# Reading a nanobody interface on a nucleotidyltransferase

A lone phenylalanine is the only aromatic residue in a largely helical site on the target, a nucleotidyltransferase from Sphingomonadaceae. Alanines, leucines and glutamates make up much of the surrounding surface.

Target sequence: MTQAAPARWRQRLAHYDKAVALLEEAFALGGTRPLSELEKAGLVQRFEIAWELGWKLMADYLLAEGSPPETVTSASVIRSAFAAGIIADGDAWMAASKLRHQLSHTHDVTVRDAELAAIEATHLRTLEAFRDAMIERGG

Starting binder, a nanobody: EVQLVESGGGLVQPGGSLTLSCAASGFTISDNHMAWYRQAPGKKRELVAFISLTGKATYMDSVKGRFTISRDNAKNSVYLQMNSLRAEDTAVYYCAAGPPMEPPDSWGQGTLVTVSS

Folding the sequences together gives this model.
């Protein structure tokens, strides 16, 4: 008997879950000691990866449910995911998307540090809630 | 005034259990990561357990599976359940709080845990 291959969105969920965990670990470290500039750059990268995998997981799930998004952009997918009820707060995801964009253009260390604190204070829970909801759906 | 007050320490035999409590006043813990640190005589203070703003817990290797950190934002309190205690767990245990992306800036006075036969 061969085991059936997991659906694409389940494979994406495994990667997303790991990406969120790596982001959580970086924030835990920052809560115990000051992070170096290299570590902060890594934190930025971990956030970007988790955010990207998150909206792509939404797209994979919508496709598997027969409701593919009209266009495959992060904004369109997030709106479709909210309309389909797979994310609870589309505005929170759009705010995280805006912060991700700001980070990619930020060169001022003080501004970047405030943006990183905002991820921990606000946006991390948005990513975690989606992970938890999708784990439950895959369950 | 920001204050963290630990309780629940005491003398316990190896293999025993204790629950430490940390009550916060003067601020809400919901905006803070929380942690338990410990310091044995002659040693540097070390992180034991960390809990994020969203409740994600991280532990030092030697306490994994034995200790559990939790937070109750409604009661403004943090707990450390310590099971299967060992002599090397003997230390003063401190509750600590910090804002996002920063080391702790608030500390309790500590509660002594002694694990001895």

Numbering runs sequentially along each chain and follows no antibody scheme. Every edit is made to the binder and compared with the reference, the best design so far. All complexes and binding outcomes here are computed, not measured.

## 1. Leu53Ala

Leu53, in the binder's CDR2 loop, rests against target Glu120. Does Leu53Ala enhance binding?

Prediction: No, it greatly reduces modelled binding. The variant has no reliable pose, so the reason is uncertain, but a single methyl group may be too short to replace leucine's packing.

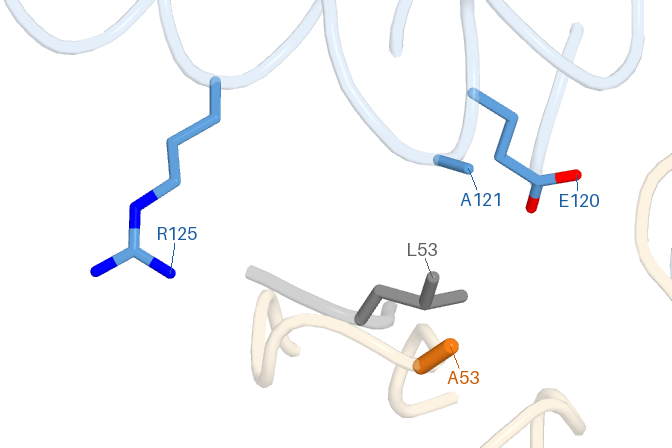
Leu53Ala is shown with target Glu120, Ala121 and Arg125, with the old side chain gray, the new one orange and target residues blue. In every panel, a dashed line is a polar contact in that particular model; the text counts only contacts that most of the models share.

## 2. Glu102Ser

Glu102, in CDR3, only grazes target Gly30 and Gly31. Would Glu102Ser outcompete the reference?

Prediction: Yes, plausibly it would, and it becomes the reference. Serine touches the same glycines just as lightly, so contacts do not explain the gain. Removing a negative charge near a glutamate-rich site may help.

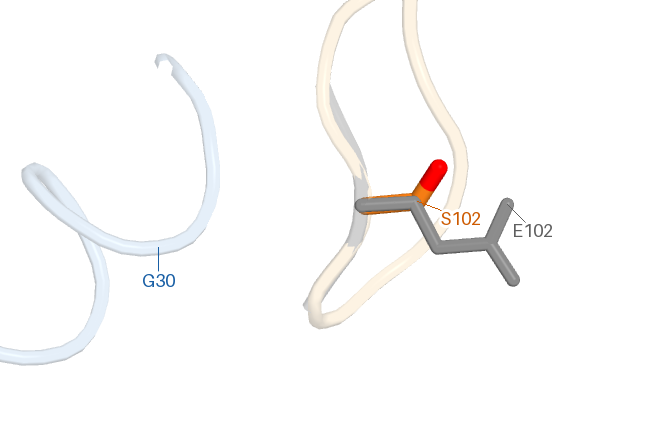
Glu102Ser is shown with target Gly30.

## 3. Pro103Leu

Pro103 of CDR3 lies against target Thr32, Arg33 and Pro34, where a helix gives way to a loop. Should Pro103Leu be avoided?

Prediction: Yes, computed binding drops. Leucine meets the same residues, which suggests that proline contributes something beyond contact, perhaps by restraining the backbone with its ring.

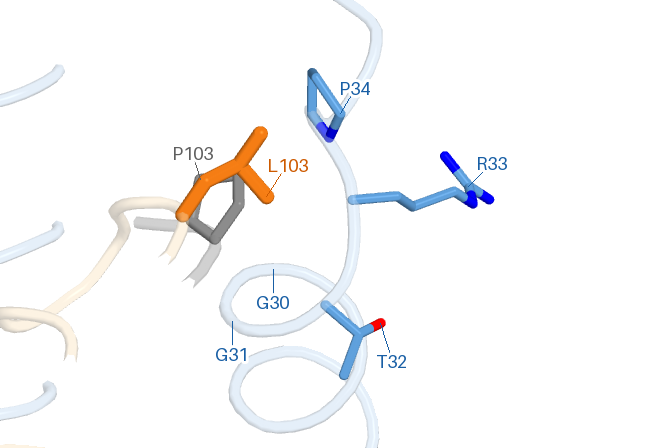
Pro103Leu is shown with target Thr32, Arg33 and Pro34.

## 4. Met101Thr

Met101 of CDR3 nestles among target Phe27, Leu43, Leu116 and Ala117, while its backbone hydrogen-bonds to target Glu120. Which direction does binding move with Met101Thr?

Prediction: Sharply downward in the model, with no dependable pose. Short, branched threonine probably cannot reach into this hydrophobic pocket as flexible methionine does.

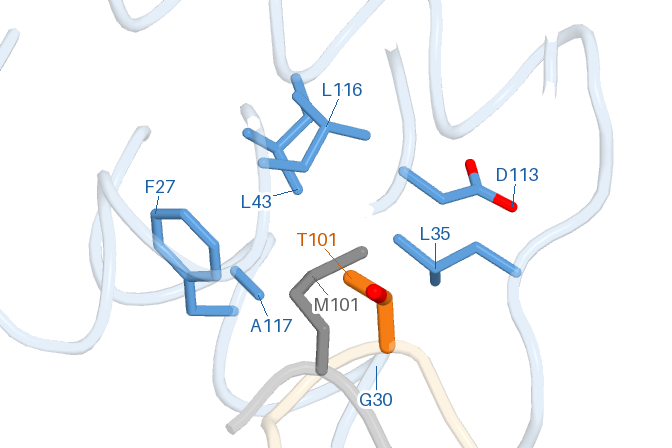
Met101Thr is shown with target Phe27, Leu43, Leu116 and Ala117.

## 5. Ser102Asn

The binder's Ser102 brushes target Gly30 and Gly31. Does Ser102Asn enhance binding?

Prediction: No, expected binding is about the same, and serine stays. Asparagine makes the same faint contacts, suggesting that either compact, uncharged polar residue serves here.

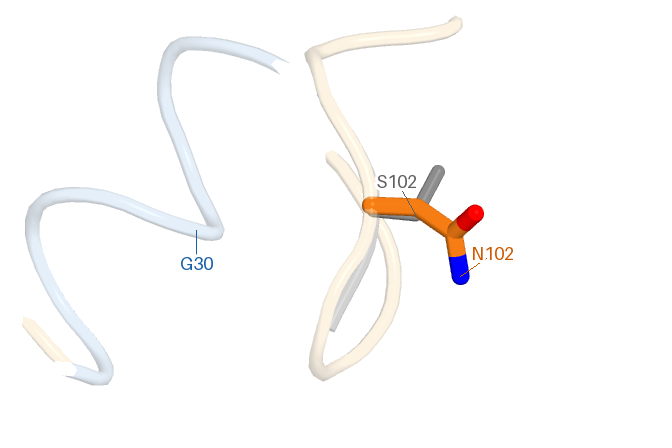
Ser102Asn is shown with target Gly30.

## 6. His33Asn

His33, in CDR1, leans on target Gly31. Would His33Asn outcompete the reference?

Prediction: Yes, plausibly so, and the edit is carried forward. Asparagine trades that contact for a hydrogen bond to target Glu120, and pairing its amide with a carboxylate probably helps. Binder Phe50 also gains contact with target Thr32, and binder Thr54 with target Leu124, so the benefit may extend across the interface.

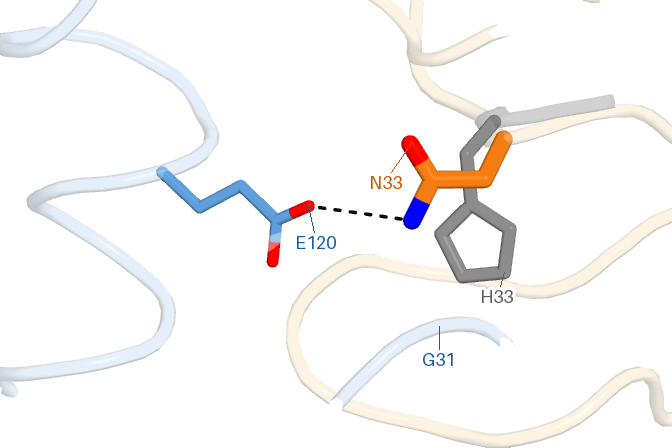
His33Asn is shown with target Gly31 and Glu120.

## 7. Thr54Asn

Thr54 of CDR2 sits against target Leu124, Arg125 and Glu128, and hydrogen-bonds to that glutamate. Should Thr54Asn be avoided?

Prediction: Yes, modelled binding drops steeply. Asparagine keeps the hydrogen bond and the Arg125 and Glu128 contacts but loses Leu124, while binder Phe50 parts from target Thr32. Threonine's compact shape and methyl group may supply a fit that hydrogen bonding alone cannot.

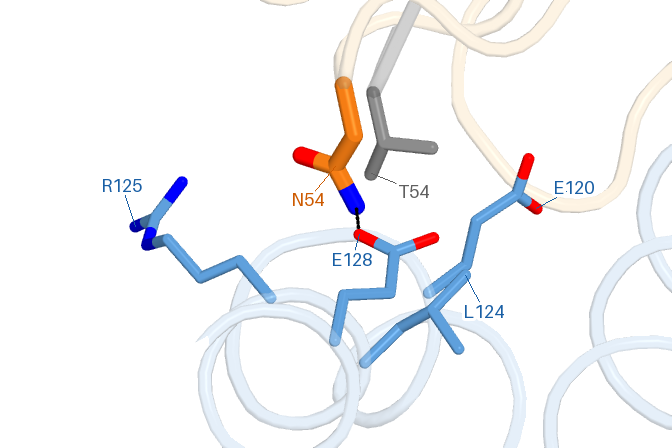
Thr54Asn is shown with target Leu124, Arg125 and Glu128.

## 8. Thr54Tyr

The binder's Thr54 offers target Glu128 a hydrogen bond while touching Leu124 and Arg125 on the same helix. Which direction does binding move with Thr54Tyr?

Prediction: Far downward, and the computed pose is unreliable. Tyrosine also has a hydroxyl, but carries it on a ring that is probably too large for this spot.

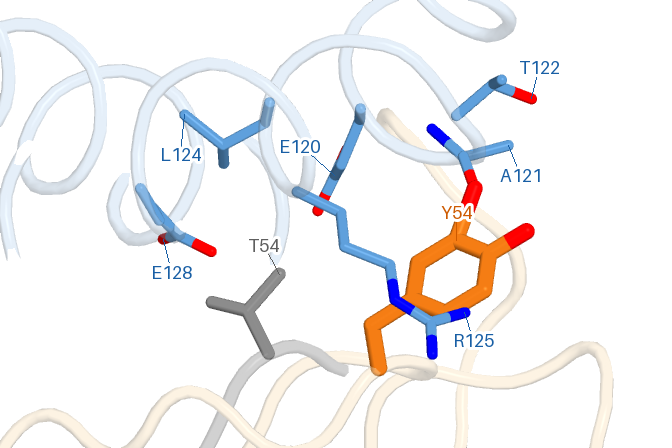
Thr54Tyr is shown with target Ala121, Leu124, Arg125 and Glu128.

## 9. Pro100Leu

Pro100 of CDR3 fits against target Ala117, Glu120 and Ala121. Does Pro100Leu enhance binding?

Prediction: No, it reduces expected binding severely, and no trustworthy pose emerges. Alanines allow a close approach to a helix, which may leave too little room for leucine.

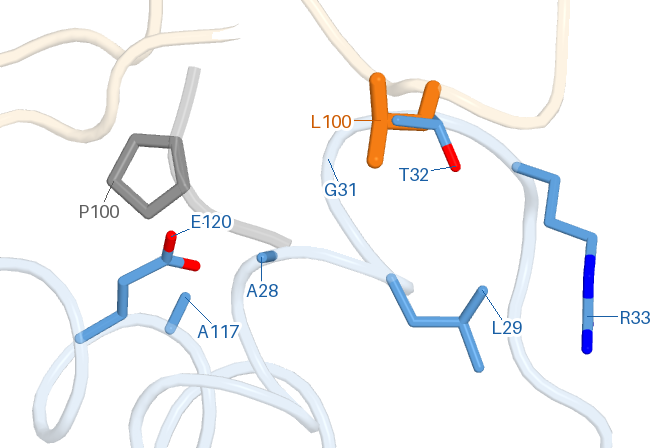
Pro100Leu is overlaid on the earlier design's pose, with target residues including Thr32, Ala117 and Glu120.

## 10. Ser52Leu

Ser52, in CDR2, has no consistent contact with the target. Would Ser52Leu outcompete the reference?

Prediction: Yes, plausibly it would, and it takes over as the reference. Leucine reaches target Glu24 and Phe27. It likely covers nonpolar surface on the aromatic ring and the glutamate's carbon chain that serine leaves unused.

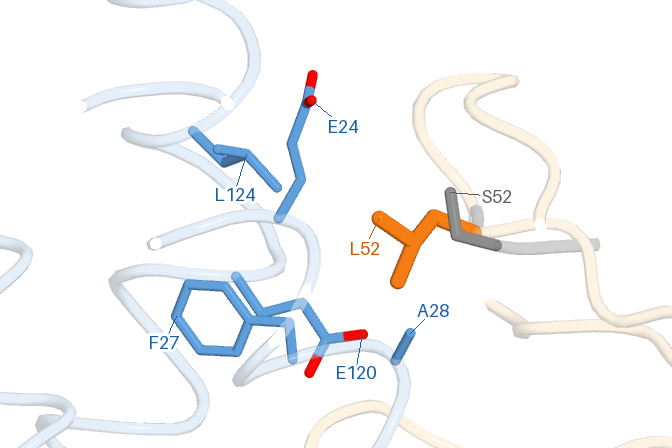
Ser52Leu is shown with target Glu24, Phe27 and Ala28.

## 11. Thr58Tyr

Thr58 of CDR2 makes only glancing contact with target Ala28. Should Thr58Tyr be avoided?

Prediction: No, it boosts computed binding and joins the reference. Tyrosine lies across target Glu24, Glu25 and Ala28 and hydrogen-bonds to the backbone of both glutamates. A broad ring tipped with a hydroxyl seems well suited to this helix face.

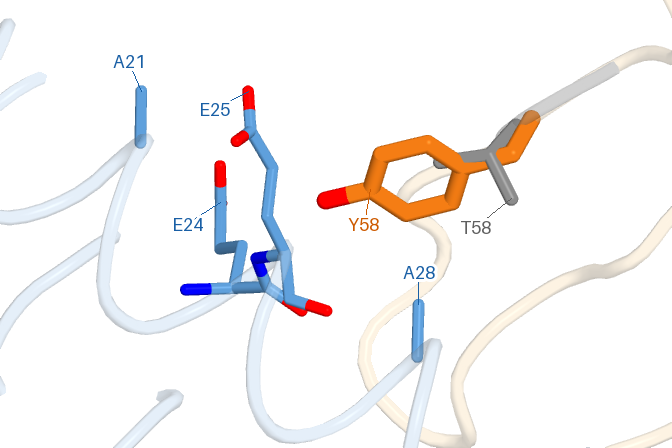
Thr58Tyr is shown with target Ala21, Glu24, Glu25 and Ala28.

## 12. Pro100Lys

The binder's Pro100 touches target Ala117, Ala121 and the negatively charged Glu120. Which direction does binding move with Pro100Lys?

Prediction: Steeply downward in the model. Lysine touches Glu120 and Ala121 but loses Ala117 and shows no salt bridge, while binder Leu53 loses its contact with target Ala121. As with leucine, extra length probably disturbs a close fit.

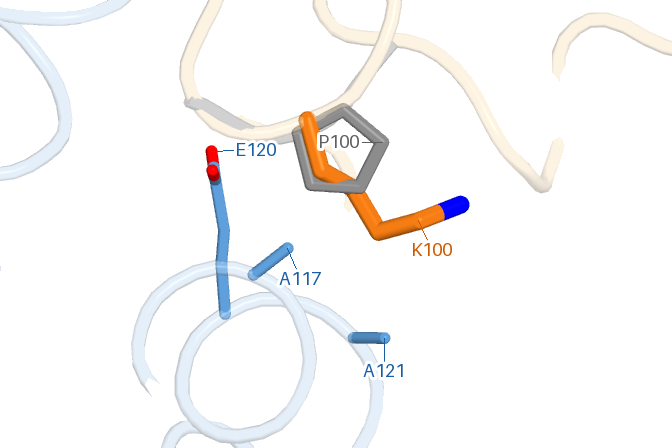
Pro100Lys is shown with target Ala117, Glu120 and Ala121.

## 13. Tyr58Ile

The binder's Tyr58 covers target Glu24, Glu25 and Ala28, with hydrogen bonds to the glutamates' backbone. Does Tyr58Ile enhance binding?

Prediction: No, it reduces modelled binding. Isoleucine retains Glu25 and Ala28 but gives up Glu24 and the hydrogen bonds, a likely cause of the decline. Binder Leu53 also loses target Glu120, and binder Lys56 comes near target Arg131, another positive charge.

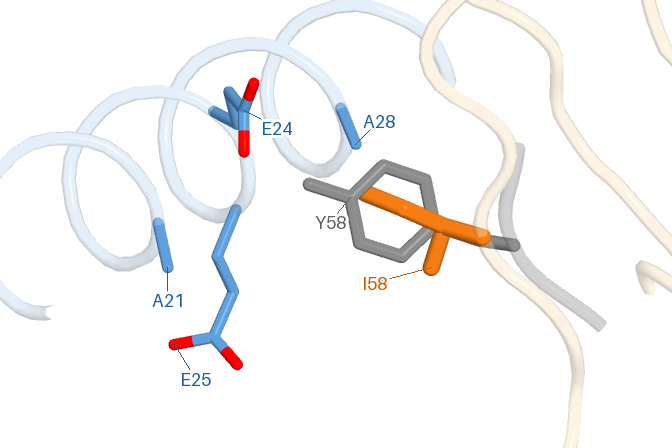
Tyr58Ile is shown with target Glu24, Glu25 and Ala28.

## 14. Met101Tyr

The binder's Met101 now contacts target Phe27, Leu35, Leu43, Leu116 and Ala117. Would Met101Tyr outcompete the reference?

Prediction: No, plausibly it would lose. Tyrosine keeps those contacts and the backbone bond to target Glu120, and adds target Lys40 and Asp113. However, binder Pro100 loses target Ala117, and binder Ser102 loses a backbone hydrogen bond that the reference makes to target Gly30. The bulky ring may gain its contacts by displacing the rest of CDR3.

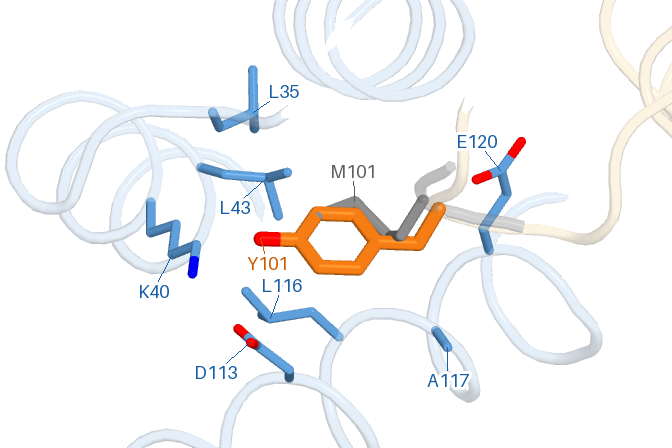
Met101Tyr is shown with target Leu35, Lys40, Leu43, Asp113 and Leu116.

## 15. Phe50Tyr

Phe50 of CDR2 presses against target Ala28, Gly31 and Thr32. Should Phe50Tyr be avoided?

Prediction: Yes, expected binding drops. The ring keeps its partners, but the backbone bond between binder Ser102 and target Gly30 disappears. The added hydroxyl may nudge the neighboring loop out of place.

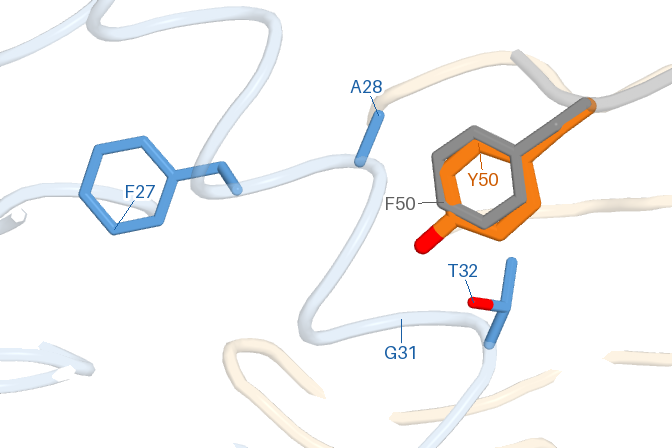
Phe50Tyr is shown with target Phe27, Ala28, Gly31 and Thr32.

## 16. Tyr58Glu

The binder's Tyr58 spans target Glu24, Glu25 and Ala28 and bonds to the helix backbone. Which direction does binding move with Tyr58Glu?

Prediction: Downward, by a large computed margin. Only the Ala28 contact survives at this position. Binder Leu53 loses target Glu120, although framework Leu47 gains target Thr32. Placing an acid beside two target glutamates probably adds repulsion to the loss of the ring and its hydrogen bonds.

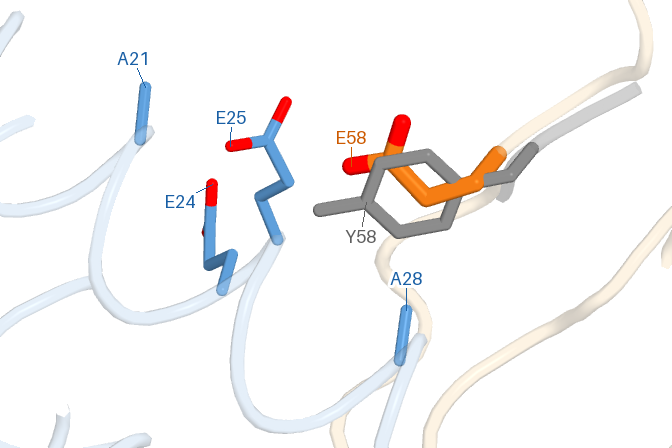
Tyr58Glu is shown with target Glu24, Glu25 and Ala28.

## 17. Pro100Ala

The binder's Pro100 rests on target Ala117, Glu120 and Ala121. Does Pro100Ala enhance binding?

Prediction: No, modelled binding is essentially unaltered, and proline stays. Alanine keeps Ala117 and Glu120 while losing Ala121. Set beside leucine and lysine, this suggests that small size matters more here than proline's ring.

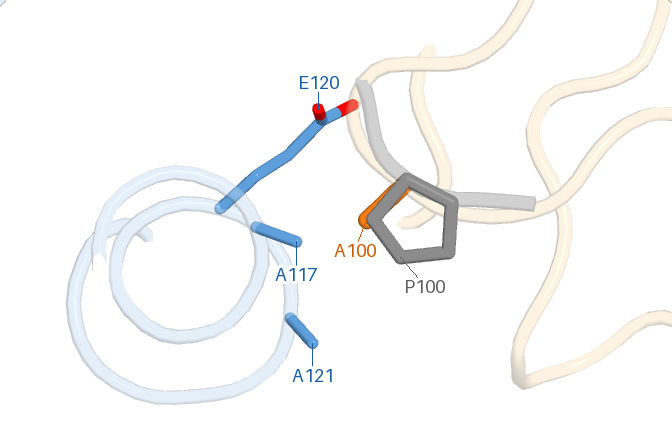
Pro100Ala is shown with target Ala117, Glu120 and Ala121.

## What this target wants

The best design of the series is His33Asn + Ser52Leu + Thr58Tyr + Glu102Ser. It is predicted to bind far better than the start, and its interface is modelled with confidence.

Its sequence: EVQLVESGGGLVQPGGSLTLSCAASGFTISDNNMAWYRQAPGKKRELVAFILLTGKAYYMDSVKGRFTISRDNAKNSVYLQMNSLRAEDTAVYYCAAGPPMSPPDSWGQGTLVTVSS

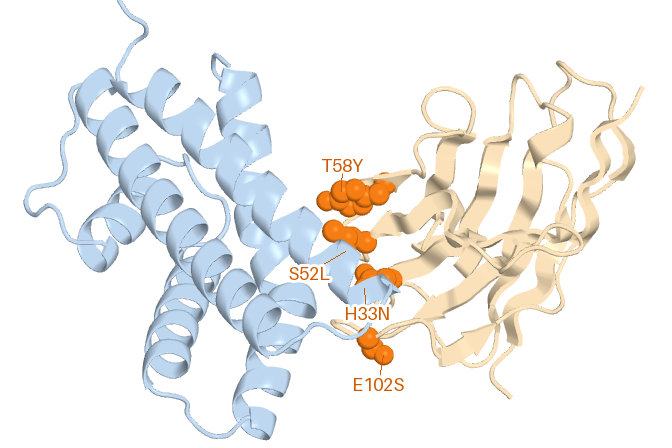
The whole final complex is shown with the target pale blue, the binder pale orange and the side chains that differ from the start as orange spheres.

In CDR3, the predictions favor a flexible, hydrophobic methionine at position 101 for the pocket around target Phe27. Around it they favor small proline or alanine at 100, uncharged serine or asparagine at 102, and proline at 103. In CDR1, Asn33 supplies a hydrogen-bond partner for target Glu120.

In CDR2, they favor nonpolar packing from Phe50, Leu52 and Leu53, plus two residues that combine packing with hydrogen bonding: compact Thr54 at target Glu128, and aromatic Tyr58 along target Glu24 and Glu25.

The predictions argue against shortening binder residues 53 or 101, placing larger side chains at 50, 54, 100 or 101, and putting glutamate at 58 or 102. They favor an added contact when the neighboring loops keep their fit.